# Mutational analysis of a minibinder against a DUF5753 domain

The target was a DUF5753 domain-containing protein from Actinomycetes.

Target sequence: MQGETVAIPYRINNEEPETGGSERPLTETQQVILHCLYSRHSDGRVRQRHLEKITASSEPWVVPFVVQLAGEYVLEILDAIGLGVPGLAVPGSADRRLYGEFIERNPDFFARTERRVVSYWSCHYRWKYEVFGTYPGSALMEAFRAAASEHAGVQWPRHTPPPSAT

Starting minibinder: MKYTDDDIILSKEDAAEILGVNENHPRYEELALGAKRLFQLLANYSKSPKILKLFAEFYEIVEGEASDEEIDKVLDEIEEEYEKLLQ

A model of the two together, with the target as the first chain:
């Protein structure tokens, strides 16, 4: 069954699409599609700009693009997720249901994101955030995990250090 | 073709749904394959204005009153560009 799937690469080195006066207008959905793709650009400033355009989406298919970016080295990207998905911190919210369902259905995807968060903290940010709980990525993982726990009705497994870890 | 563990993998059916292809469309299988190919073109080779034009045109053929000839034209062009990507 060759050709039954499409792989969207972790990093895209392509130039962003140019908007031209003669181009047909793209729909809102098509714009979100392009933003999701280019949120994977090799340039972190490009990633952040496109991420900011998708964090408000309620479409389930957008969620993996946002969740994976929580594993970013670039702190501004982590901040953009927190600001762009404010309901993630609110029990019972639509954001909690949306992200919680994704994580429950995709535990290995989330676990990989958790491991990337720990790796960047340990290798690059421990000097600034000596306690893991003070690292912005820690707060995001707690919020996502809480969403998964709420959706599943059980405490979701932890693949990050405890907040008190040094 | 090789993929990393961090790639996001969409089925043909996922691509079709995202691009707005109705699962009851009489030409669903052709449109779903076109949707998958278009996603791959956008992710791997987006600097060509032709690919962005095809992206916009694909939406029109799935949403509108496109004739079979209009659908054939867009799908054939997507296939042509997709085969260039494979070379």
């Amino acid at each position: 069954m060759q050709g039954e799937t499409v792989a969207i690469p972790y990093r895209i080195n392509n130039e962003e699409p140019e908007t031209g006066g003669s181009e047909r207008p793209l729909t809102e959905t098509q714009q979100v599609i392009l933003h999701c793709l280019y949120s994977r650009h090799s340039d972190g400033r490009v990633r952040q700009r496109h991420l900011e355009k998708i964090t408000a989406s309620s479409e389930p298919w957008v969620v993996p693009f946002v969740v994976q970016l929580a594993g970013e080295y670039v702190l501004e990207i982590l901040d953009a997720i927190g600001l762009g998905v404010p309901g993630l911190a609110v029990p019972g919210s639509a954001d909690r249901r949306l992200y919680g369902e994704f994580i429950e259905r995709n535990p290995d995807f989330f676990a990989r994101t958790e491991r990337r968060v720990v790796s960047y903290w340990s290798c690059h940010y421990r000097w600034k955030y000596e306690v893991f709980g003070t690292y912005p990525g820690s707060a995001l993982m707690e919020a996502f995990r809480a969403a998964a726990s709420e959706h599943a009705g059980v405490q979701w497994p932890r693949h990050t250090p405890p907040p008190s870890a040094t | 073709m090789k993929y990393t563990d961090d790639d996001i993998i969409l089925s043909k059916e996922d691509a079709a749904e995202i691009l707005g292809v109705n699962e009851n469309h009489p030409r669903y299988e052709e449109l779903a394959l076109g949707a998958k190919r278009l996603f791959q073109l956008l992710a791997n080779y987006s600097k060509s204005p032709k690919i962005l034009k095809l992206f916009a045109e694909f939406y029109e053929i799935v949403e509108g009153e496109a004739s079979d000839e209009e659908i054939d034209k867009v799908l054939d062009e997507i296939e042509e560009e997709y085969e260039k990507l494979l070379q």

All structures and binding outcomes reported here were predicted by computation, and none was measured.

## 1. L42->W and N44->Q

The first variant altered the binder's second helix, where L42 rested against target L37 and N44 only grazed target N14. With L42->W and N44->Q, the modelled interaction became much weaker, and the starting design remained the baseline. No reliable pose emerged. Tryptophan may have been too bulky for the leucine's site, although the two mutations were not separated.

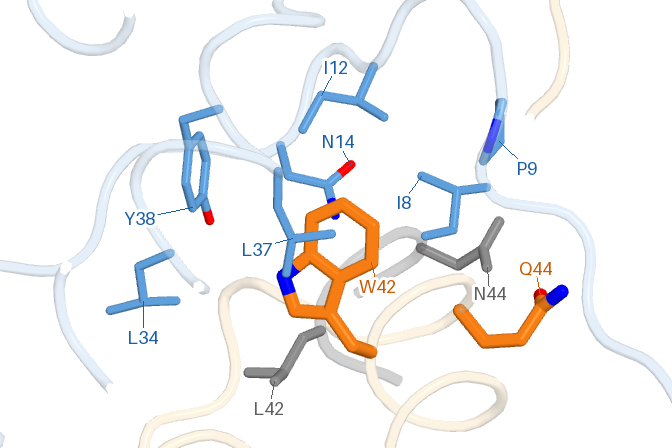
L42->W and N44->Q near target N14, L34, L37 and Y38, with old side chains in gray, new ones in orange and target residues in blue. Throughout, dashed lines are the polar contacts of just the one model drawn; the description keeps to bonds found in a majority of the models.

## 2. N44->H and S46->G

Binder N44 lay at the edge of target N14, and S46, in the following loop, hydrogen-bonded to target Y38. Predicted affinity increased with N44->H and S46->G, and both were carried into the new baseline.

The backbone of H44 bonded to target N14, and those of G46 and binder A43 to target Y38. Binder K47 gained a salt bridge with target E18. Glycine's flexibility may have let the loop settle closer, but either mutation could have been responsible.

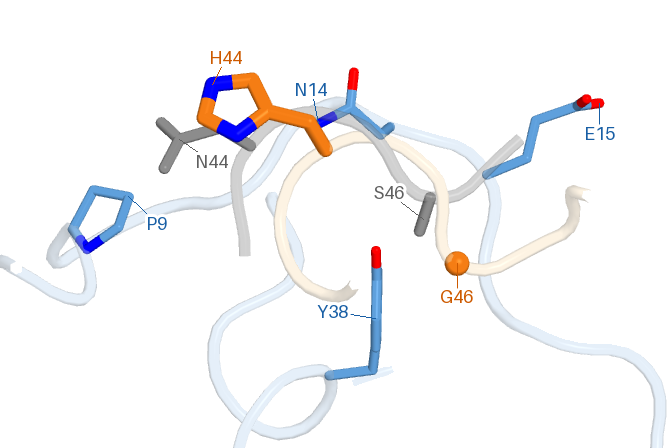
S46->G and N44->H beside target P9, N14, E15 and Y38.

## 3. D7->F, L10->H and K36->S

In the binder's second strand, D7 hydrogen-bonded to the backbone of target Y10, and L10 packed against target V6 and I8. K36, in the second helix, contacted target G3, T5 and V6. The variant combining D7->F, L10->H and K36->S scored far below the baseline.

F7 touched target I8 but could not supply aspartate's hydrogen bond. H10 kept its backbone bond to target V6 without the packing, and S36 made little contact. The backbone pairing of binder I8 with target I8 also disappeared, suggesting that the sheet shared by the two proteins had loosened.

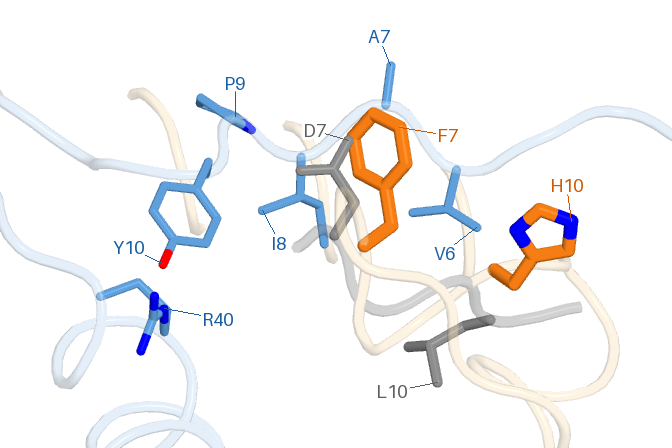
D7->F and L10->H alongside target V6 to Y10 and R40.

## 4. D6->Y and I9->Y

Binder D6, just before the second strand, formed salt bridges with target R112 and R116 and backbone hydrogen bonds to target R40 and Q68. Binder I9 lay against target T5 and A7. Predicted affinity was much lower after D6->Y and I9->Y.

The pose shifted, placing Y6 against target Y10, Q68 and R116, and Y9 against target G3 and E4. Binder Y3 left target P64, F102 and N106. The missing charge and the bulk of the new rings probably both disturbed the strand's alignment.

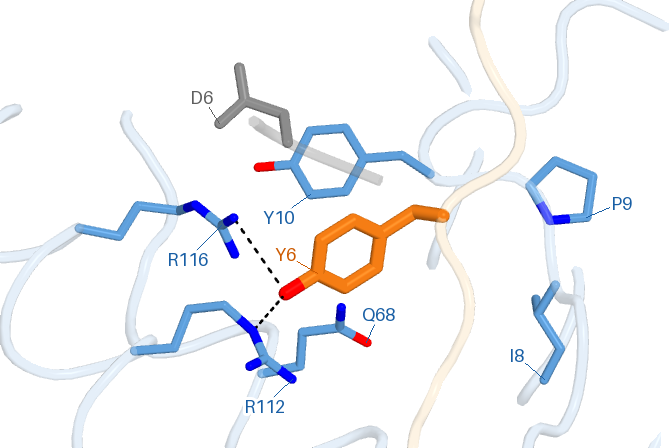
D6->Y near target Y10, Q68, R112 and R116, with the old binder superimposed on the new pose.

## 5. Y3->F, N22->P and K36->P

Y3, in the binder's first strand, sat among target P64, F102, N106 and F109. Loop residue N22 had no persistent target contact, while K36 bonded to the backbone of target G3 and touched T5 and V6. Together, Y3->F, N22->P and K36->P were computed to be favorable, and this variant became the baseline.

F3 kept the tyrosine's partners, P22 stayed off the interface, and P36 packed against target E4, T5 and V6. Binder L33 also reached target E4. Removing a hydroxyl may have suited the largely nonpolar patch, and the prolines may have stiffened the binder, but their separate contributions were unknown.

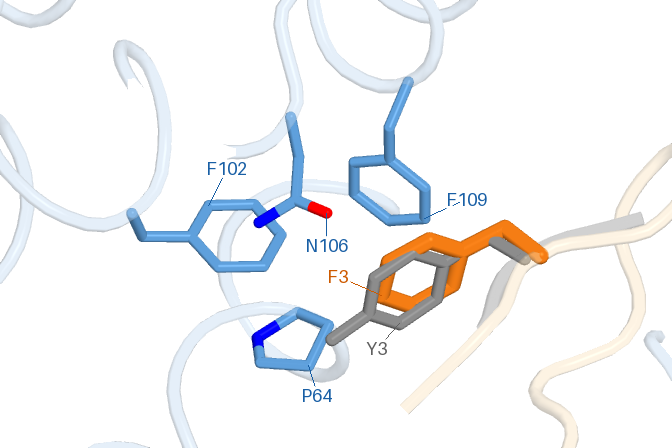
Y3->F among target P64, F102, N106 and F109.

## 6. F39->L, L52->N and A56->G

Binder F39 spanned target V6, I33 and L37 from the second helix. In the third, L52 contacted target G21, S22 and L34, and A56 touched target R24. Predicted affinity decreased with F39->L, L52->N and A56->G.

L39 only brushed target I33 and L37, N52 found no lasting partner, and G56 lost target R24, as did binder E57. Each replacement was smaller or more polar, so reduced nonpolar packing was the likely cause.

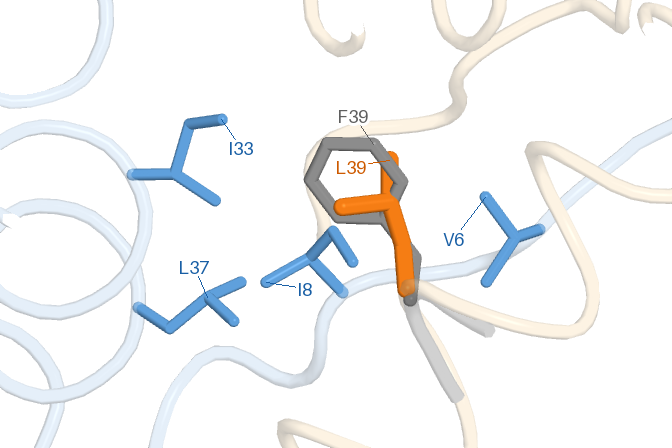
F39->L facing target V6, I8, I33 and L37.

## 7. F3->A and L33->I

Binder F3 occupied the patch around target F102 and F109, and L33, in the second helix, touched target E4. The modelled interaction weakened when F3->A and L33->I were introduced.

A3 left the patch and made only marginal contact with target A7, while I33 had no stable partner. Binder M1 also lost target W61. A methyl group was probably too small to hold the binder's N-terminus in place.

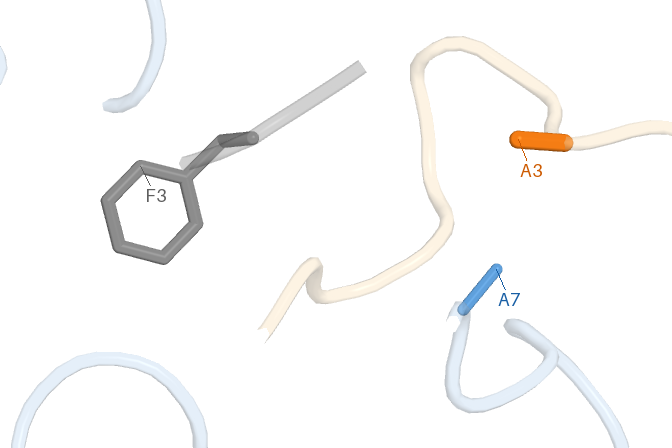
F3->A near target A7, with the old binder overlaid on the new pose.

## 8. M1->Y and F3->L

At the binder's N-terminus, M1 rested on target W61 and F3 on target P64, F102, N106 and F109. The variant carrying M1->Y and F3->L scored below the baseline.

Y1 moved to target P9, and L3, like alanine before it, merely grazed target A7. This suggested that the patch needed an aromatic ring as well as hydrophobicity, although M1->Y could also have displaced the segment.

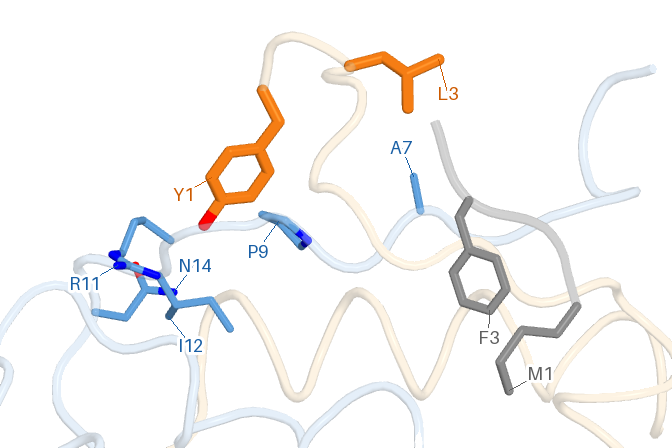
F3->L and M1->Y near target A7, P9, R11, I12 and N14, with the old binder superimposed on the new pose.

## 9. D6->E and L42->H

Binder D6 paired with target R112 and R116, while L42 packed against target L34 and bonded through its backbone to target Y38. D6->E with L42->H was computed to be highly unfavorable.

The complex could not be modelled with confidence. Glutamate preserved the charge but may have been too long, and histidine put a polar ring on a nonpolar surface. Either could explain the result, since both positions had also been mutated in earlier variants with large predicted losses.

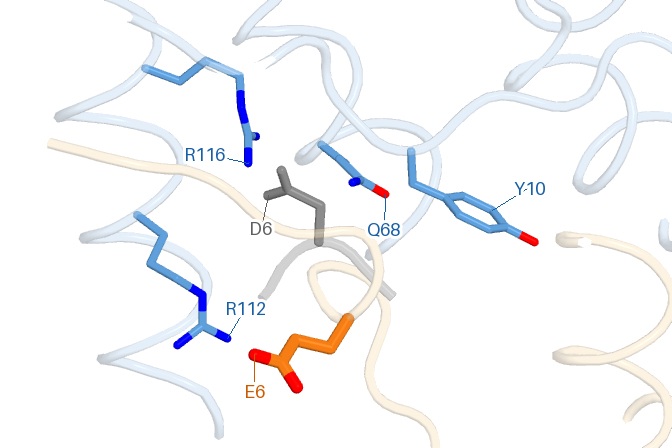
D6->E beside target Y10, Q68, R112 and R116.

## 10. P36->A and Y59->G

Binder P36 lay against target E4, T5 and V6, and Y59, in the third helix, against target Q30. Predicted affinity was essentially unchanged by P36->A and Y59->G, and the baseline was retained.

Both new residues made only faint contact, and binder D6 lost its salt bridge to target R112. However, binder K12 gained one with target E4, and binder L19 reached target I33. These gains may have offset the losses, and neither original side chain appeared essential.

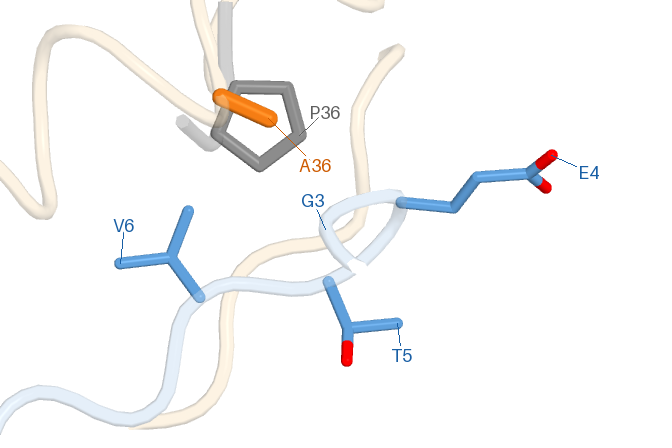
P36->A next to target G3, E4, T5 and V6.

## 11. G46->F, F55->H and A56->Y

Binder G46 bonded through its backbone to target Y38. In the third helix, F55 covered target Q30, I33 and L34, and A56 touched target R24. Predicted affinity fell sharply with G46->F, F55->H and A56->Y.

F46 reached target P17, Q30, I33, L34 and L37 but lost the bond to Y38. H55 hydrogen-bonded to target Q30 and gave up I33 and L34, while Y56 contacted target R24, P25 and T27. Binder F39 and L42 lost target L37 and L34, respectively, so the ring at position 46 may have displaced better-fitting side chains.

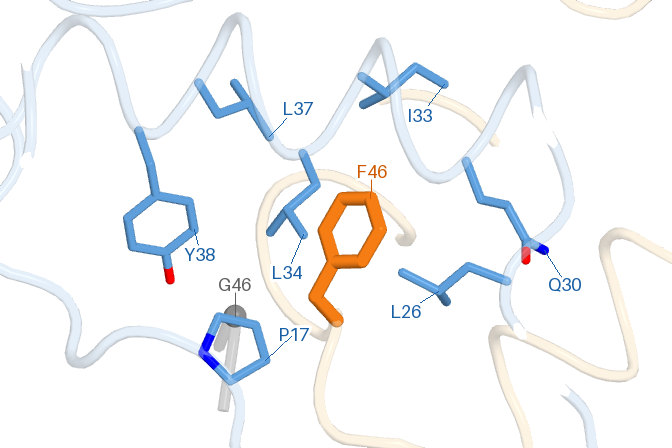
G46->F among target P17, Q30, I33, L34, L37 and Y38.

## 12. L10->I and Y59->H

Binder L10 paired its backbone with target V6 and packed against target V6 and I8, while Y59 touched target Q30. The variant with L10->I and Y59->H scored about level with the baseline and was not carried forward.

I10 reproduced the leucine's contacts, as might be expected of a similarly sized hydrophobic residue that suits strands. H59 touched target T27 and Q30, again suggesting a tolerant position.

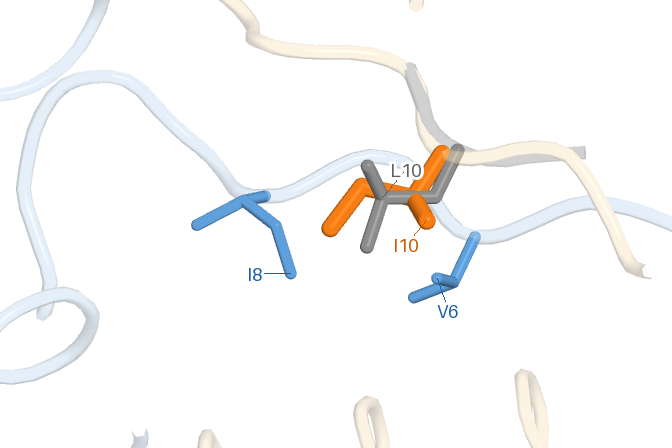
L10->I against target V6 and I8.

## 13. D5->S, I8->M and L52->M

The backbone of binder D5 bonded to target R112. Binder I8 paired with target I8 and packed against target R40, P64 and F65, while L52 contacted target G21, S22 and L34. D5->S, I8->M and L52->M together weakened the modelled interaction.

M8 kept the isoleucine's contacts and added target Q68, but S5 made little contact and M52 retained only target L34. Binder D6 lost its salt bridge to target R112. Less negative charge near that arginine, or looser packing by the flexible methionines, may have been responsible.

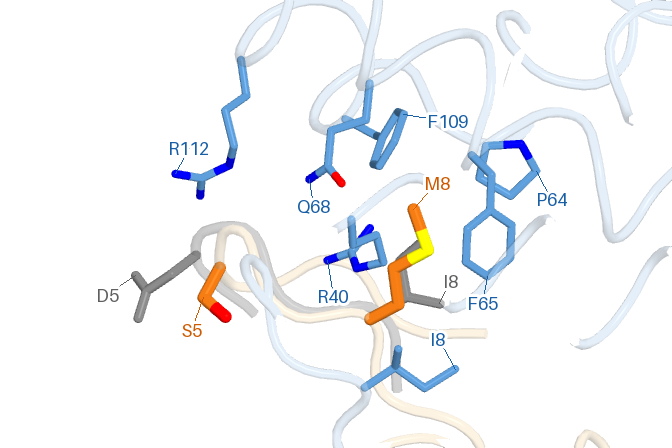
I8->M and D5->S near target I8, R40, P64, F65, Q68 and R112.

## 14. F3->L, L10->E and Y59->H

Binder F3 sat on the patch around target F102, L10 on target V6 and I8, and Y59 on target Q30. Predicted affinity was far lower with F3->L, L10->E and Y59->H.

The pose shifted, L3 moved to target Y10, and E10 lost the backbone bond to target V6. H59 made the same contacts as in variant 12, where it had been tolerated. The likelier causes were therefore the missing ring at position 3 and a charge introduced at a hydrophobic strand site.

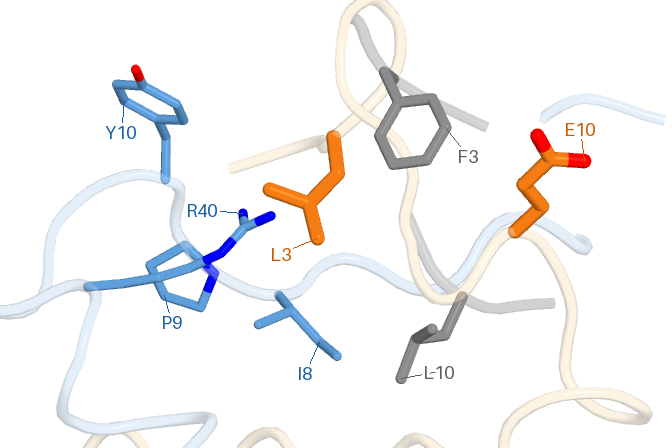
F3->L and L10->E near target I8, P9, Y10 and R40, with the old binder overlaid on the new pose.

## 15. D5->Y and D7->L

Binder D5 bonded through its backbone to target R112, while D7 touched target P9 and hydrogen-bonded to the backbone of target Y10. The combination of D5->Y and D7->L was computed to be unfavorable.

Y5 preserved the backbone bond and L7 still touched target P9, but the bond to target Y10 vanished, as did the salt bridge between binder D6 and target R112. Removing two carboxylates probably reduced attraction to this arginine-rich region.

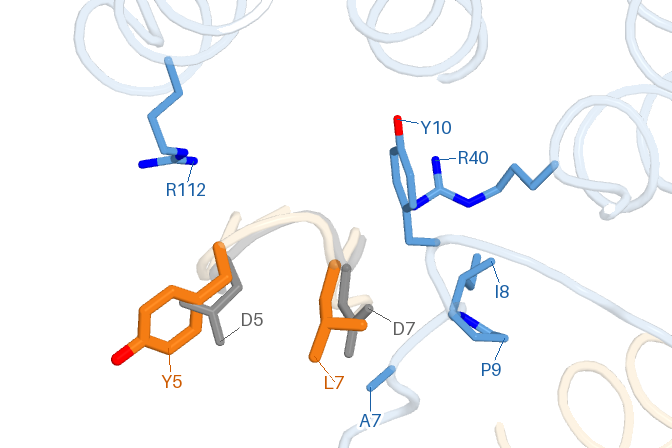
D7->L and D5->Y beside target A7 to Y10, R40 and R112.

## 16. G46->P and K47->I

In the loop after the binder's second helix, G46 bonded to target Y38 and K47 formed salt bridges with target E15 and E18. With G46->P and K47->I, predicted affinity decreased.

P46 only skimmed target N14, and I47 exchanged the salt bridges for packing against target P17 and Y38. Binder F39 and L42 again lost target L37 and L34. Proline's rigid backbone and the missing positive charge may both have unsettled the loop.

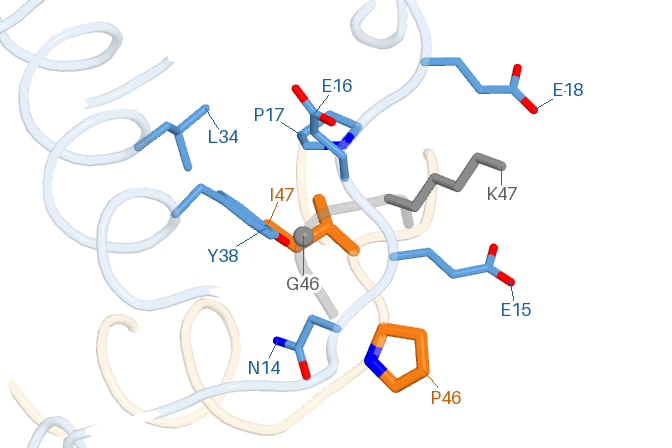
K47->I and G46->P near target N14 to E18, L34 and Y38.

## The final design and the target's preferences

Variant 5 was the best design overall, carrying Y3->F, N22->P, K36->P, N44->H and S46->G. Its interface was modelled with confidence, and its predicted affinity was much higher than that of the starting design.

Final minibinder: MKFTDDDIILSKEDAAEILGVPENHPRYEELALGAPRLFQLLAHYGKSPKILKLFAEFYEIVEGEASDEEIDKVLDEIEEEYEKLLQ

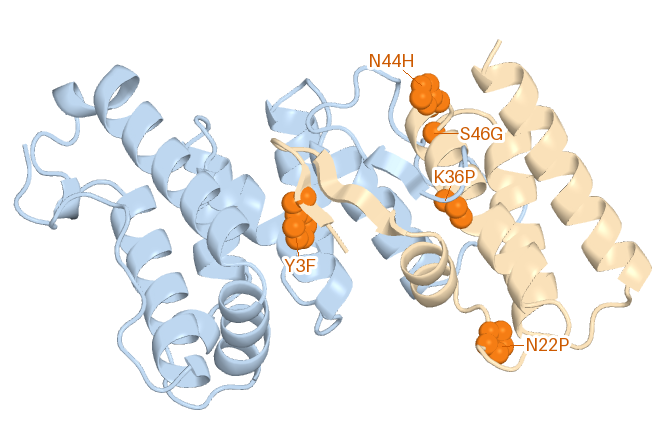
The final complex, with the target in pale blue, the binder in pale orange and side chains that differ from the start as orange spheres.

Because mutations were always tested in groups, preferences at single positions remained inferences. The predictions favored a binder strand paired with target V6 and I8, with isoleucine at position 8 and leucine or isoleucine at 10. Ahead of it, they favored an aromatic residue at 3 for target F102 and F109, and aspartates at 5 to 7, with D6 facing target R112 and R116 and D7 bonding to target Y10.

On the helical side, they favored binder F39, L42, L52 and F55 over the nonpolar surface of target I33, L34 and L37. Glycine suited position 46 beside target Y38, and lysine suited position 47 beside target E15 and E18. Position 59 was permissive, and 36 accepted proline or alanine.

The predictions argued against small or aliphatic residues at binder position 3, replacing D6, polar residues at 10, rings at 42, and bulky or rigid residues at 46. New contacts did not make up for losing the strand pairing or the established hydrophobic packing.